User: The target is an archaeal ArsR family transcriptional regulator.

Target sequence: MPIGDLDLAILSFVADNPSSTVTDAAKELFHPDDVEKLRRRDTMLRHRYKNLCVRDLLQSEKSGNRTLYSINPEKAIFGAGLQNLEIGGHKWEIPDLASDYCIVLIMDGKVEVHSLDELDLRW

Starting nanobody, numbered sequentially: QVQLQESGGGLVQAGESLRLSCAASGGTSDLYSMGWFRQAPGKEREFVASIIVSADIKYAMDFVKGRFTISRDNSKNTLYLQMNSLKPEDTAVYYCAAIGRYIITRREEHYDYWGQGTQVTVSS

In silico complex, binder last:
């Protein structure tokens, strides 16, 4: 499943809010105005969170009845003004982006670079 | 409160090496990345290199590639900058800096904590 704008928004939210829940993200990303809308967004996000964890981009930890999420700092790397990175002794050229703000994702033996400037969350 | 203290600066001749150290204390478990900046007389402060504290992930400017190596000793909360083949144009005050947010960047305005600086002077 390809990484889309919703996944990037989740990663950005979790980076800014370590040890947060899916419900926390649903509230911040969508601002639902009733419980049923919150539940619908929460359910949708839980599917994306599961996939991000399978790809090792997020890490999870149980705390009572809650699951708390954080960024895997070895796999999801936020950057500004980057031109290259050295990862495990390997030098990676970062594509020149129109944006000063990006995320580098290391997954499935590949490196993907995504701009974080304009995310489309029309879901 | 995170505090950073640089050391290892001094006067050297062109072609020689120096190793700068930056000791971090006070709340260091919250640090995500650390880096080095430098400021030559009459110039703006510029990014040199940075490292993610918990991973072997580094970013360095082209003007120092092959000559400078950034590293960290996690057991001592100490950041290093090994500077080889020094040139007169490397003369500057070198600053250690750190970020508590998940970002690696060359933008100085993103850095939360700064050291006092250590002078490096390279004579020809």
């Amino acid at each position: 499943m390809p990484i889309g704008d919703l996944d990037l928004a989740i990663l950005s939210f979790v980076a800014d809010n370590p040890s947060s829940t899916v419900t926390d993200a649903a509230k911040e990303l969508f601002h639902p105005d009733d419980v049923e809308k919150l539940r619908r967004r929460d359910t949708m996000l839980r599917h994306r969170y599961k996939n991000l964890c399978v790809r090792d981009l997020l890490q999870s930890e149980k705390s009572g009845n809650r699951t708390l999420y954080s960024i895997n700092p070895e796999k999801a790397i936020f950057g500004a003004g980057l031109q290259n990175l050295e990862i495990g002794g390997h030098k990676w050229e970062i594509p020149d982006l129109a944006s000063d703000y990006c995320i580098v994702l290391i997954m499935d033996g590949k490196v993907e670079v995504h701009s974080l400037d304009e995310l489309d969350l029309r879901w | 409160q995170v505090q950073l203290q640089e050391s290892g600066g001094g006067l050297v001749q062109a072609g020689e090496s120096l190793r700068l150290s930056c000791a971090a204390s006070g709340g260091t478990s919250d640090l995500y990345s650390m880096g080095w900046f430098r400021q030559a007389p009459g110039k703006e402060r510029e990014f040199v290199a940075s490292i993610i504290v918990s991973a072997d992930i580094k970013y360095a400017m082209d003007f120092v590639k092959g000559r400078f190596t950034i590293s960290r000793d996690n057991s001592k909360n100490t950041l290093y900058l090994q500077m080889n083949s020094l040139k007169p144009e490397d003369t500057a005050v070198y600053y250690c800096a750190a970020i508590g947010r998940y970002i690696i960047t060359r933008r100085e305005e993103h850095y939360d904590y700064w050291g006092q600086g250590t002078q490096v002077t390279v004579s020809s």

All structures and binding effects here are computed rather than measured.

What does S54D/Y59W do?

Model: It ranks far worse. In the parent's CDR2, Ser54 grazes the target's Pro73 and Glu74, while Tyr59 packs against Leu82 and Asn84 and hydrogen-bonds to the Gly81 and Gln83 backbone. The variant has no reliable placement. Tryptophan lacks tyrosine's hydroxyl and aspartate may repel Glu74, so either edit could be responsible.

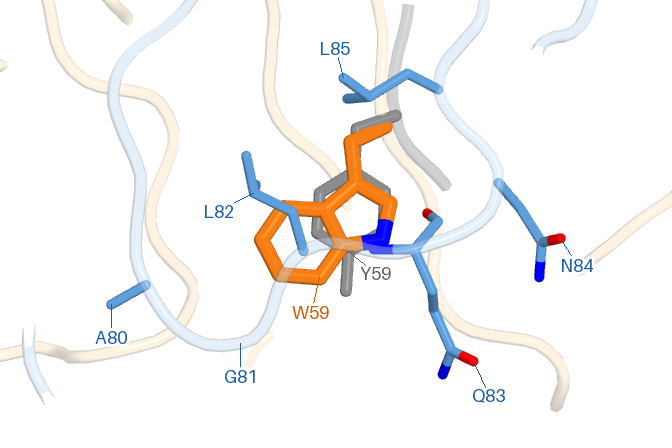
Y59W near target Gly81 to Asn84, with the old side chain gray, the new one orange and the target blue. Dashes in these pictures mark polar contacts in a single prediction; the text goes by what most predictions agree on, which may be fewer bonds.

User: What about Y32F/Y102D?

Model: This variant is predicted to bind far more weakly. Tyr32 in CDR1 only brushes the target's Pro73, Ala76 and Ile77, whereas Tyr102 in CDR3 rests on Ala15 and Ile71. No clear pose remains. Putting a charge against that nonpolar patch seems costlier than removing a peripheral hydroxyl, though the edits aren't separated.

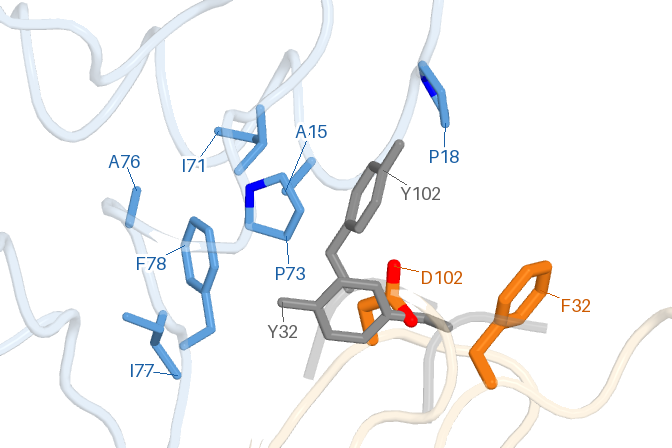
Y32F/Y102D with target Ala15, Ile71, Pro73 and Ile77.

User: And D56Y/I57H?

Model: It comes out far behind in the prediction. The parent's Asp56 forms a backbone-to-backbone hydrogen bond with target Gly88, and Ile57 lies against target Ile77 and Ile87. The variant's position is uncertain, plausibly because polar histidine is a poor partner for two isoleucines.

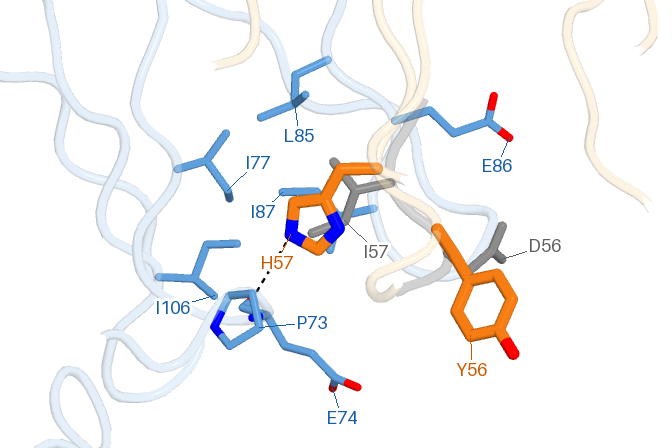
D56Y/I57H beside target Ile77, Glu86 and Ile87.

User: How does I103R/I104G fare?

Model: It is predicted to destabilize the complex greatly. In CDR3, Ile103 packs against the target's Phe78, Gly79 and Tyr101, while Ile104 touches Leu82 and pairs its backbone with Phe78 and Ala80. Isoleucine suits such strand-like pairing. Adding a charge and a flexible glycine probably undermines both packing and pairing, and no dependable pose emerges.

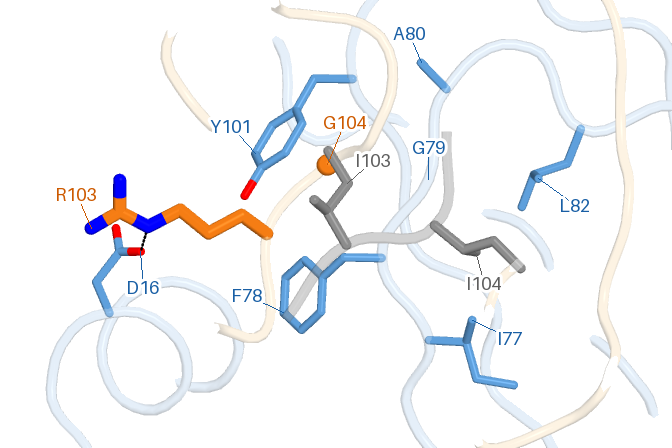
I103R/I104G with target Phe78, Ala80, Leu82 and Tyr101.

User: What happens with Y32I/T105R?

Model: The variant ranks much lower and cannot be placed with confidence. Besides changing the lightly engaged Tyr32, it removes CDR3's Thr105, which sits against target Ala80 and hydrogen-bonds to its backbone. Arginine may be too long for such close quarters.

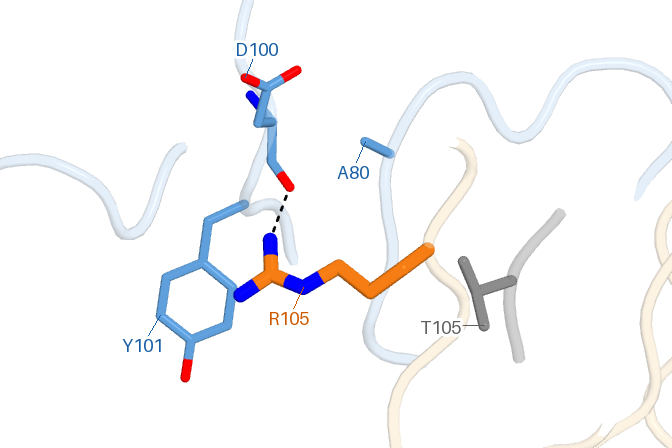
T105R near target Ala80, Asp100 and Tyr101.

User: And S54D/D56I?

Model: Predicted binding is much weaker, with no settled pose. The binder's Ser54 again becomes an acid near target Glu74. Asp56 bonds to target Gly88 through its backbone, which isoleucine could also do, but branching might distort the CDR2 turn.

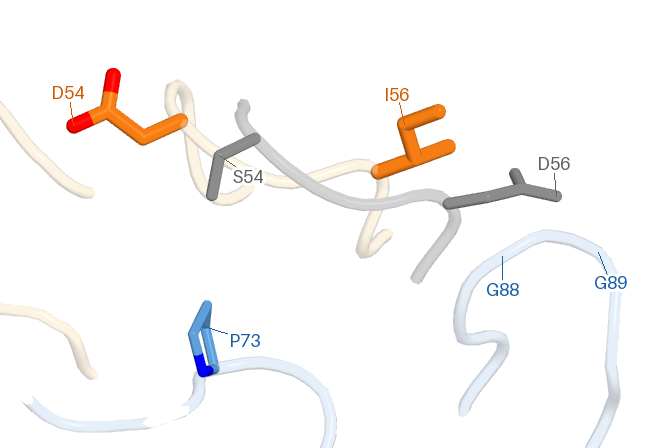
S54D/D56I with target Pro73, Gly88 and Gly89.

User: What of S54N/T105V?

Model: It ranks far worse, and its placement is unresolved. Valine keeps the shape of the binder's Thr105 but has no hydroxyl to offer target Ala80's backbone. That may matter, although asparagine could also crowd the spot where Ser54 skims target Pro73 and Glu74.

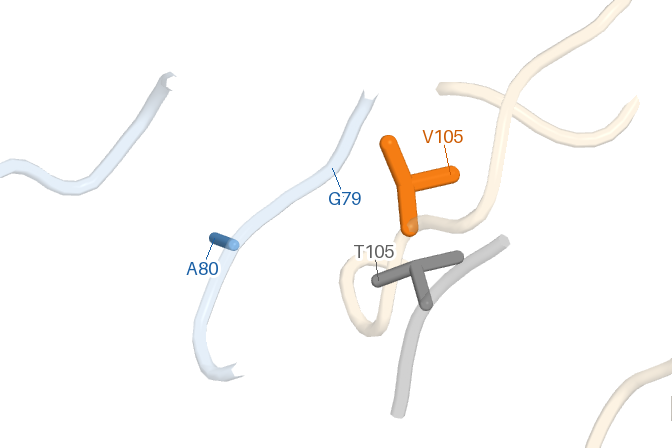
T105V beside target Gly79 and Ala80.

User: How about Y102M/I104T?

Model: It comes out behind in the prediction, with no trustworthy pose. Methionine replaces the flat ring against target Ala15 and Ile71, and threonine offers less nonpolar surface to target Leu82. Both plausibly loosen CDR3's packing.

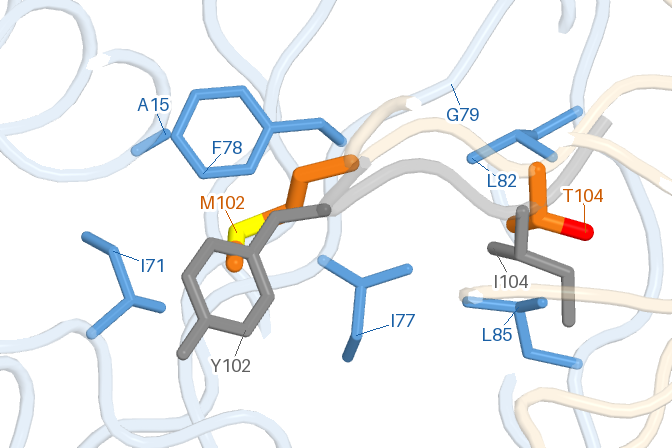
Y102M/I104T with target Ala15, Ile71, Phe78 and Leu82.

User: And Y102H/I104L?

Model: This ranks lower too, and no pose is well supported. Histidine brings a smaller, more polar ring to the target's Ala15 patch. Leucine stays hydrophobic but shifts the branch point where the binder pairs with target Phe78 and Ala80, so precise shape may count.

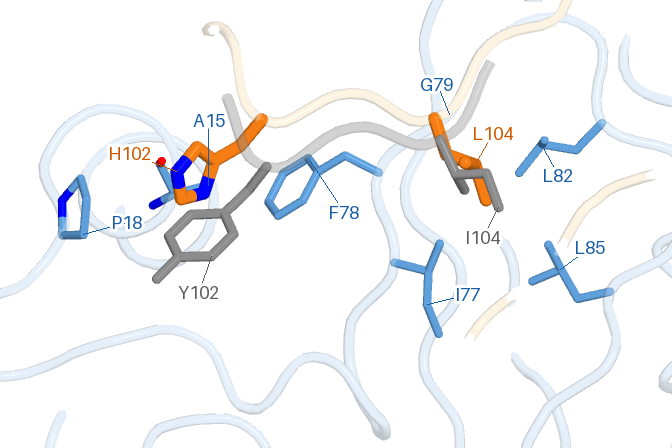
Y102H/I104L near target Ala15, Phe78 and Leu82.

User: What does D56G/R106Y do?

Model: It is predicted to destabilize the complex substantially. The parent's Arg106, in CDR3, lies on target Gly81 and hydrogen-bonds to its backbone. A rigid tyrosine may not reproduce that, and glycine could slacken CDR2 beside target Gly88. The variant has no definite pose to check this against.

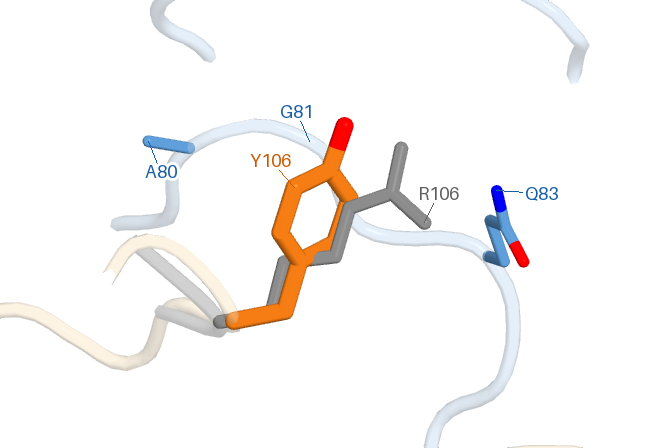
R106Y with target Ala80, Gly81 and Gln83.

User: What about I57N/I103D?

Model: It falls far behind in the prediction, without a credible placement. The binder's Ile57 covers target Ile77 and Ile87, and its Ile103 covers Phe78, Gly79 and Tyr101. An amide and a carboxylate are costly to bury, which likely explains the loss.

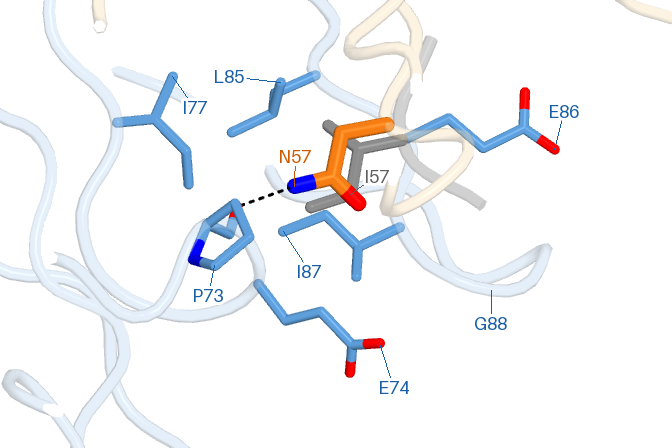
I57N near target Ile77, Leu85 and Ile87.

User: And D56G/I103T?

Model: The variant ranks much worse, and its pose is uncertain. Threonine keeps the branching of the binder's Ile103 but gives target Phe78 and Tyr101 a smaller, more polar partner. Glycine at the Gly88 contact may share the blame.

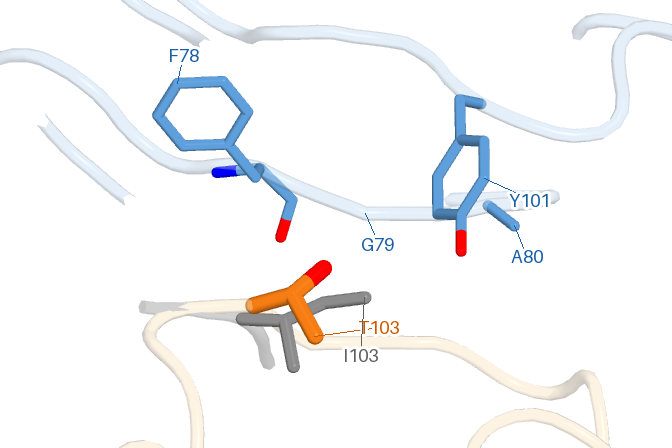
I103T with target Phe78, Gly79 and Tyr101.

User: How does A55V/R107Y fare?

Model: It is predicted to bind more tightly and becomes the parent. In CDR2, Ala55 hardly reaches target Glu74, whereas Val55 packs against it. In CDR3, Arg107's packing and salt bridge with target Asp100 give way to Tyr107 lying on Ala80 and Gly81, small residues that leave room for a ring.

The binder's Arg101 also gains a salt bridge to target Asp16, and Arg106 a backbone bond to Ala80, while Tyr102 leaves Ala15 and Ile103 leaves Gly79. The added packing may outweigh these losses, but neither edit can be credited alone.

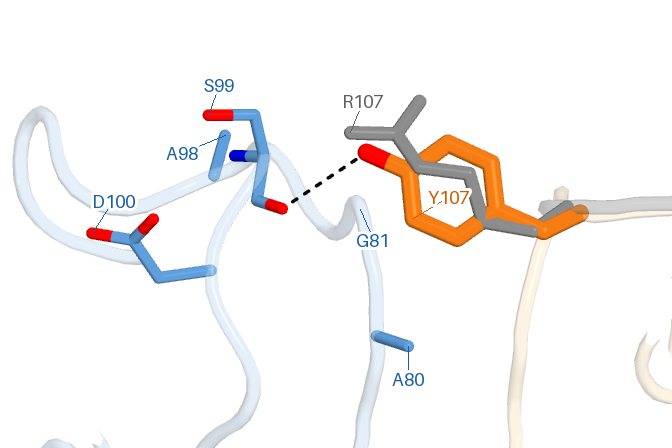
R107Y with target Ala80, Gly81 and Asp100.

User: What does Y102S/I104L do to this parent?

Model: It ranks far lower, with no firm pose. The parent's Tyr102 now rests on target Pro73, and Ile104 touches Leu82 and Leu85 while pairing with Phe78 and Ala80. Serine removes the ring and leucine changes the shape, probably weakening the same CDR3 segment as before.

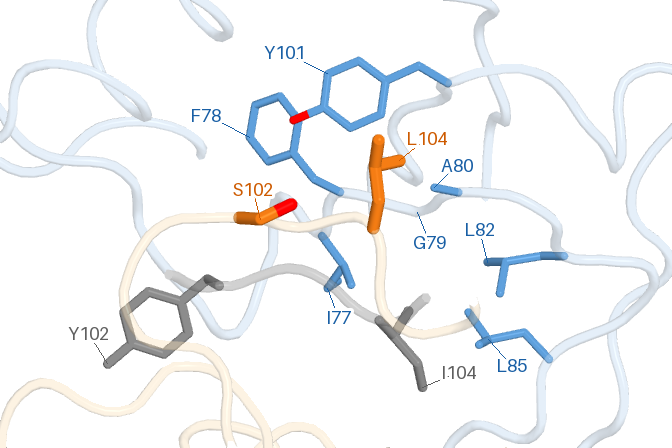
Y102S/I104L laid onto the parent's pose, near target Phe78, Ala80, Leu82 and Leu85.

User: And S29F/D30S?

Model: It ranks about level, so the parent stays. Neither CDR1 position holds a steady contact with the target before or after. The binder's Tyr59 loses its hydrogen bond to target Gln83's backbone, at no evident overall cost.

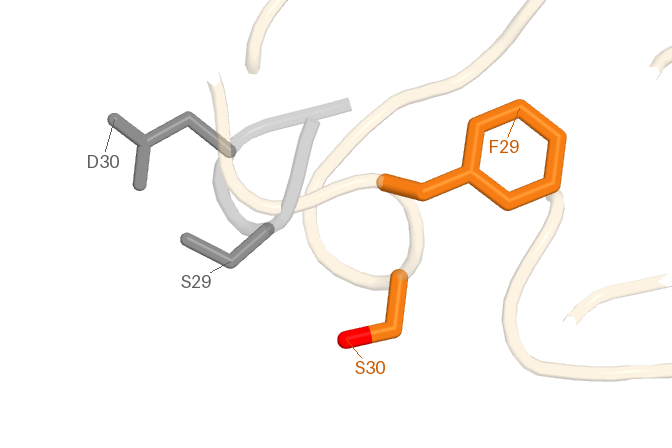
S29F/D30S, with no target residue close enough to draw.

User: What about D56R/R106F?

Model: It is predicted to bind much more weakly and finds no convincing pose. The parent's Arg106 hydrogen-bonds to the backbone of target Ala80 and Gly81, and phenylalanine's side chain can donate no such bond. Arginine at binder position 56 also reverses the charge beside target Gly88, so the cause is ambiguous.

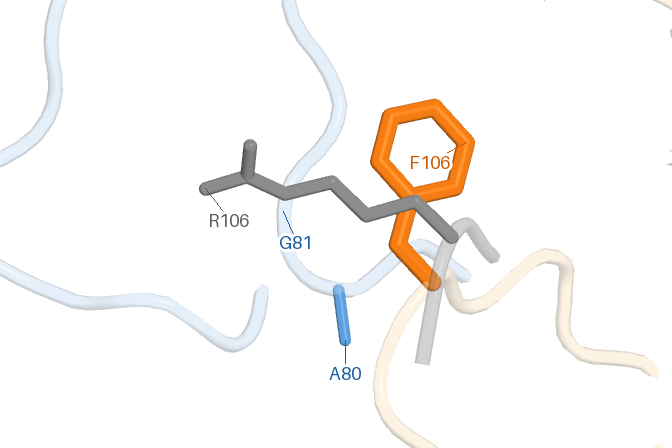
R106F beside target Ala80 and Gly81.

User: And T105F/Y107Q?

Model: It comes out far behind in the prediction, with its placement in doubt. The parent's Thr105 packs on target Ala80, and Tyr107 on Ala80 and Gly81. Phenylalanine may crowd the first site, while glutamine takes the flat ring from the second.

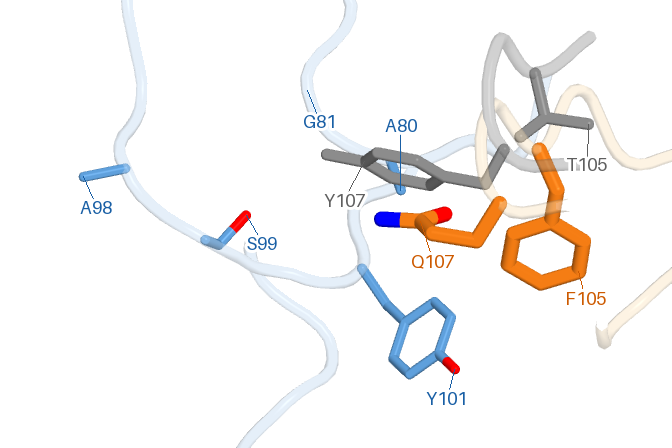
T105F/Y107Q with target Ala80, Gly81 and Tyr101.

User: What does D30S/S33A do?

Model: It is predicted to stabilize the complex greatly and is carried forward. Neither CDR1 position steadily touches the target, before or after. Elsewhere, the binder's Lys58 gains packing on target Glu86, Tyr102 moves from Pro73 back to Ala15 and Ile71, and Arg101 loses its salt bridge to Asp16.

Direct contacts don't explain the gain, though the edits may help position the neighboring loops. D30S made no net difference alongside S29F, which hints at S33A without isolating it.

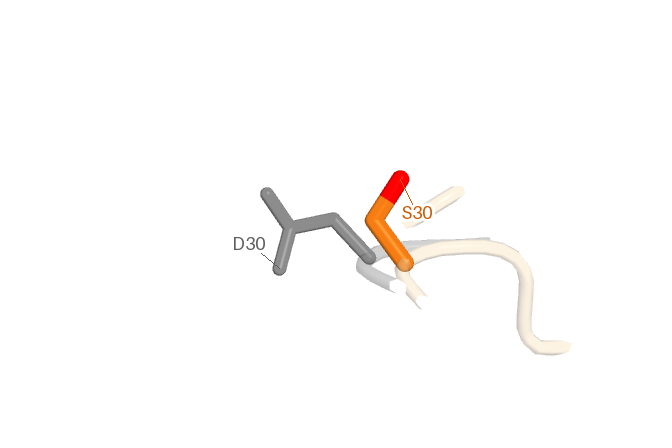
D30S, with no target residue near enough to show.

User: Which design is best overall, and what does this target want?

Model: The best carries D30S/S33A/A55V/R107Y. It ranks far above the start, with a confidently predicted interface.

Final sequence: QVQLQESGGGLVQAGESLRLSCAASGGTSSLYAMGWFRQAPGKEREFVASIIVSVDIKYAMDFVKGRFTISRDNSKNTLYLQMNSLKPEDTAVYYCAAIGRYIITRYEEHYDYWGQGTQVTVSS

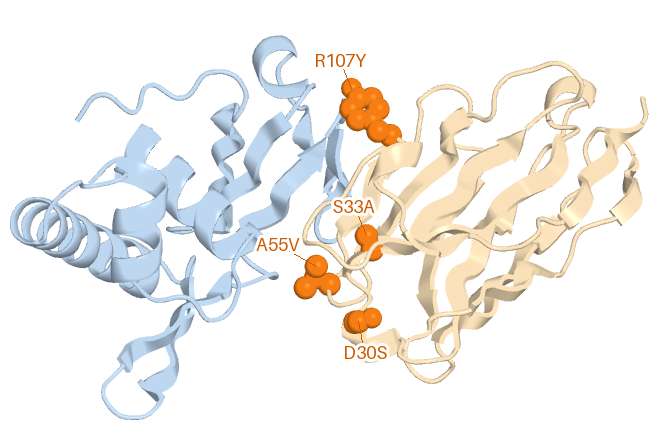
The final complex, with the target pale blue, the binder pale orange and the changed side chains as orange spheres.

The predictions favor a binder that pairs its backbone with two stretches of the target: Asp56 and Lys58 with target Gly88 and Glu86, and Ile104 and Arg106 with target Phe78 and Ala80. Around these bonds, they favor isoleucines at binder positions 52, 57, 103 and 104, covering target Ile77, Phe78, Leu85, Ile87 and Tyr101.

Tyrosines suit binder position 59 against target Leu82 to Asn84, position 102 against Ala15 and Ile71, and position 107 over Ala80 and Gly81. A compact hydroxyl-bearing residue at 105 and a hydrogen-bond donor at 106 meet the target's backbone. Valine at 55 and small residues at 30 and 33 accompany the gains, while the salt bridges to target Asp100 and Asp16 appear dispensable.

The predictions argue against charged or polar replacements in the hydrophobic core, bulk at binder position 105, rings at 106, and changes to Ser54 or Asp56. Even conservative swaps in CDR3's stretch from 102 to 105 look risky. Because every edit comes in a pair, each single-position preference remains an inference.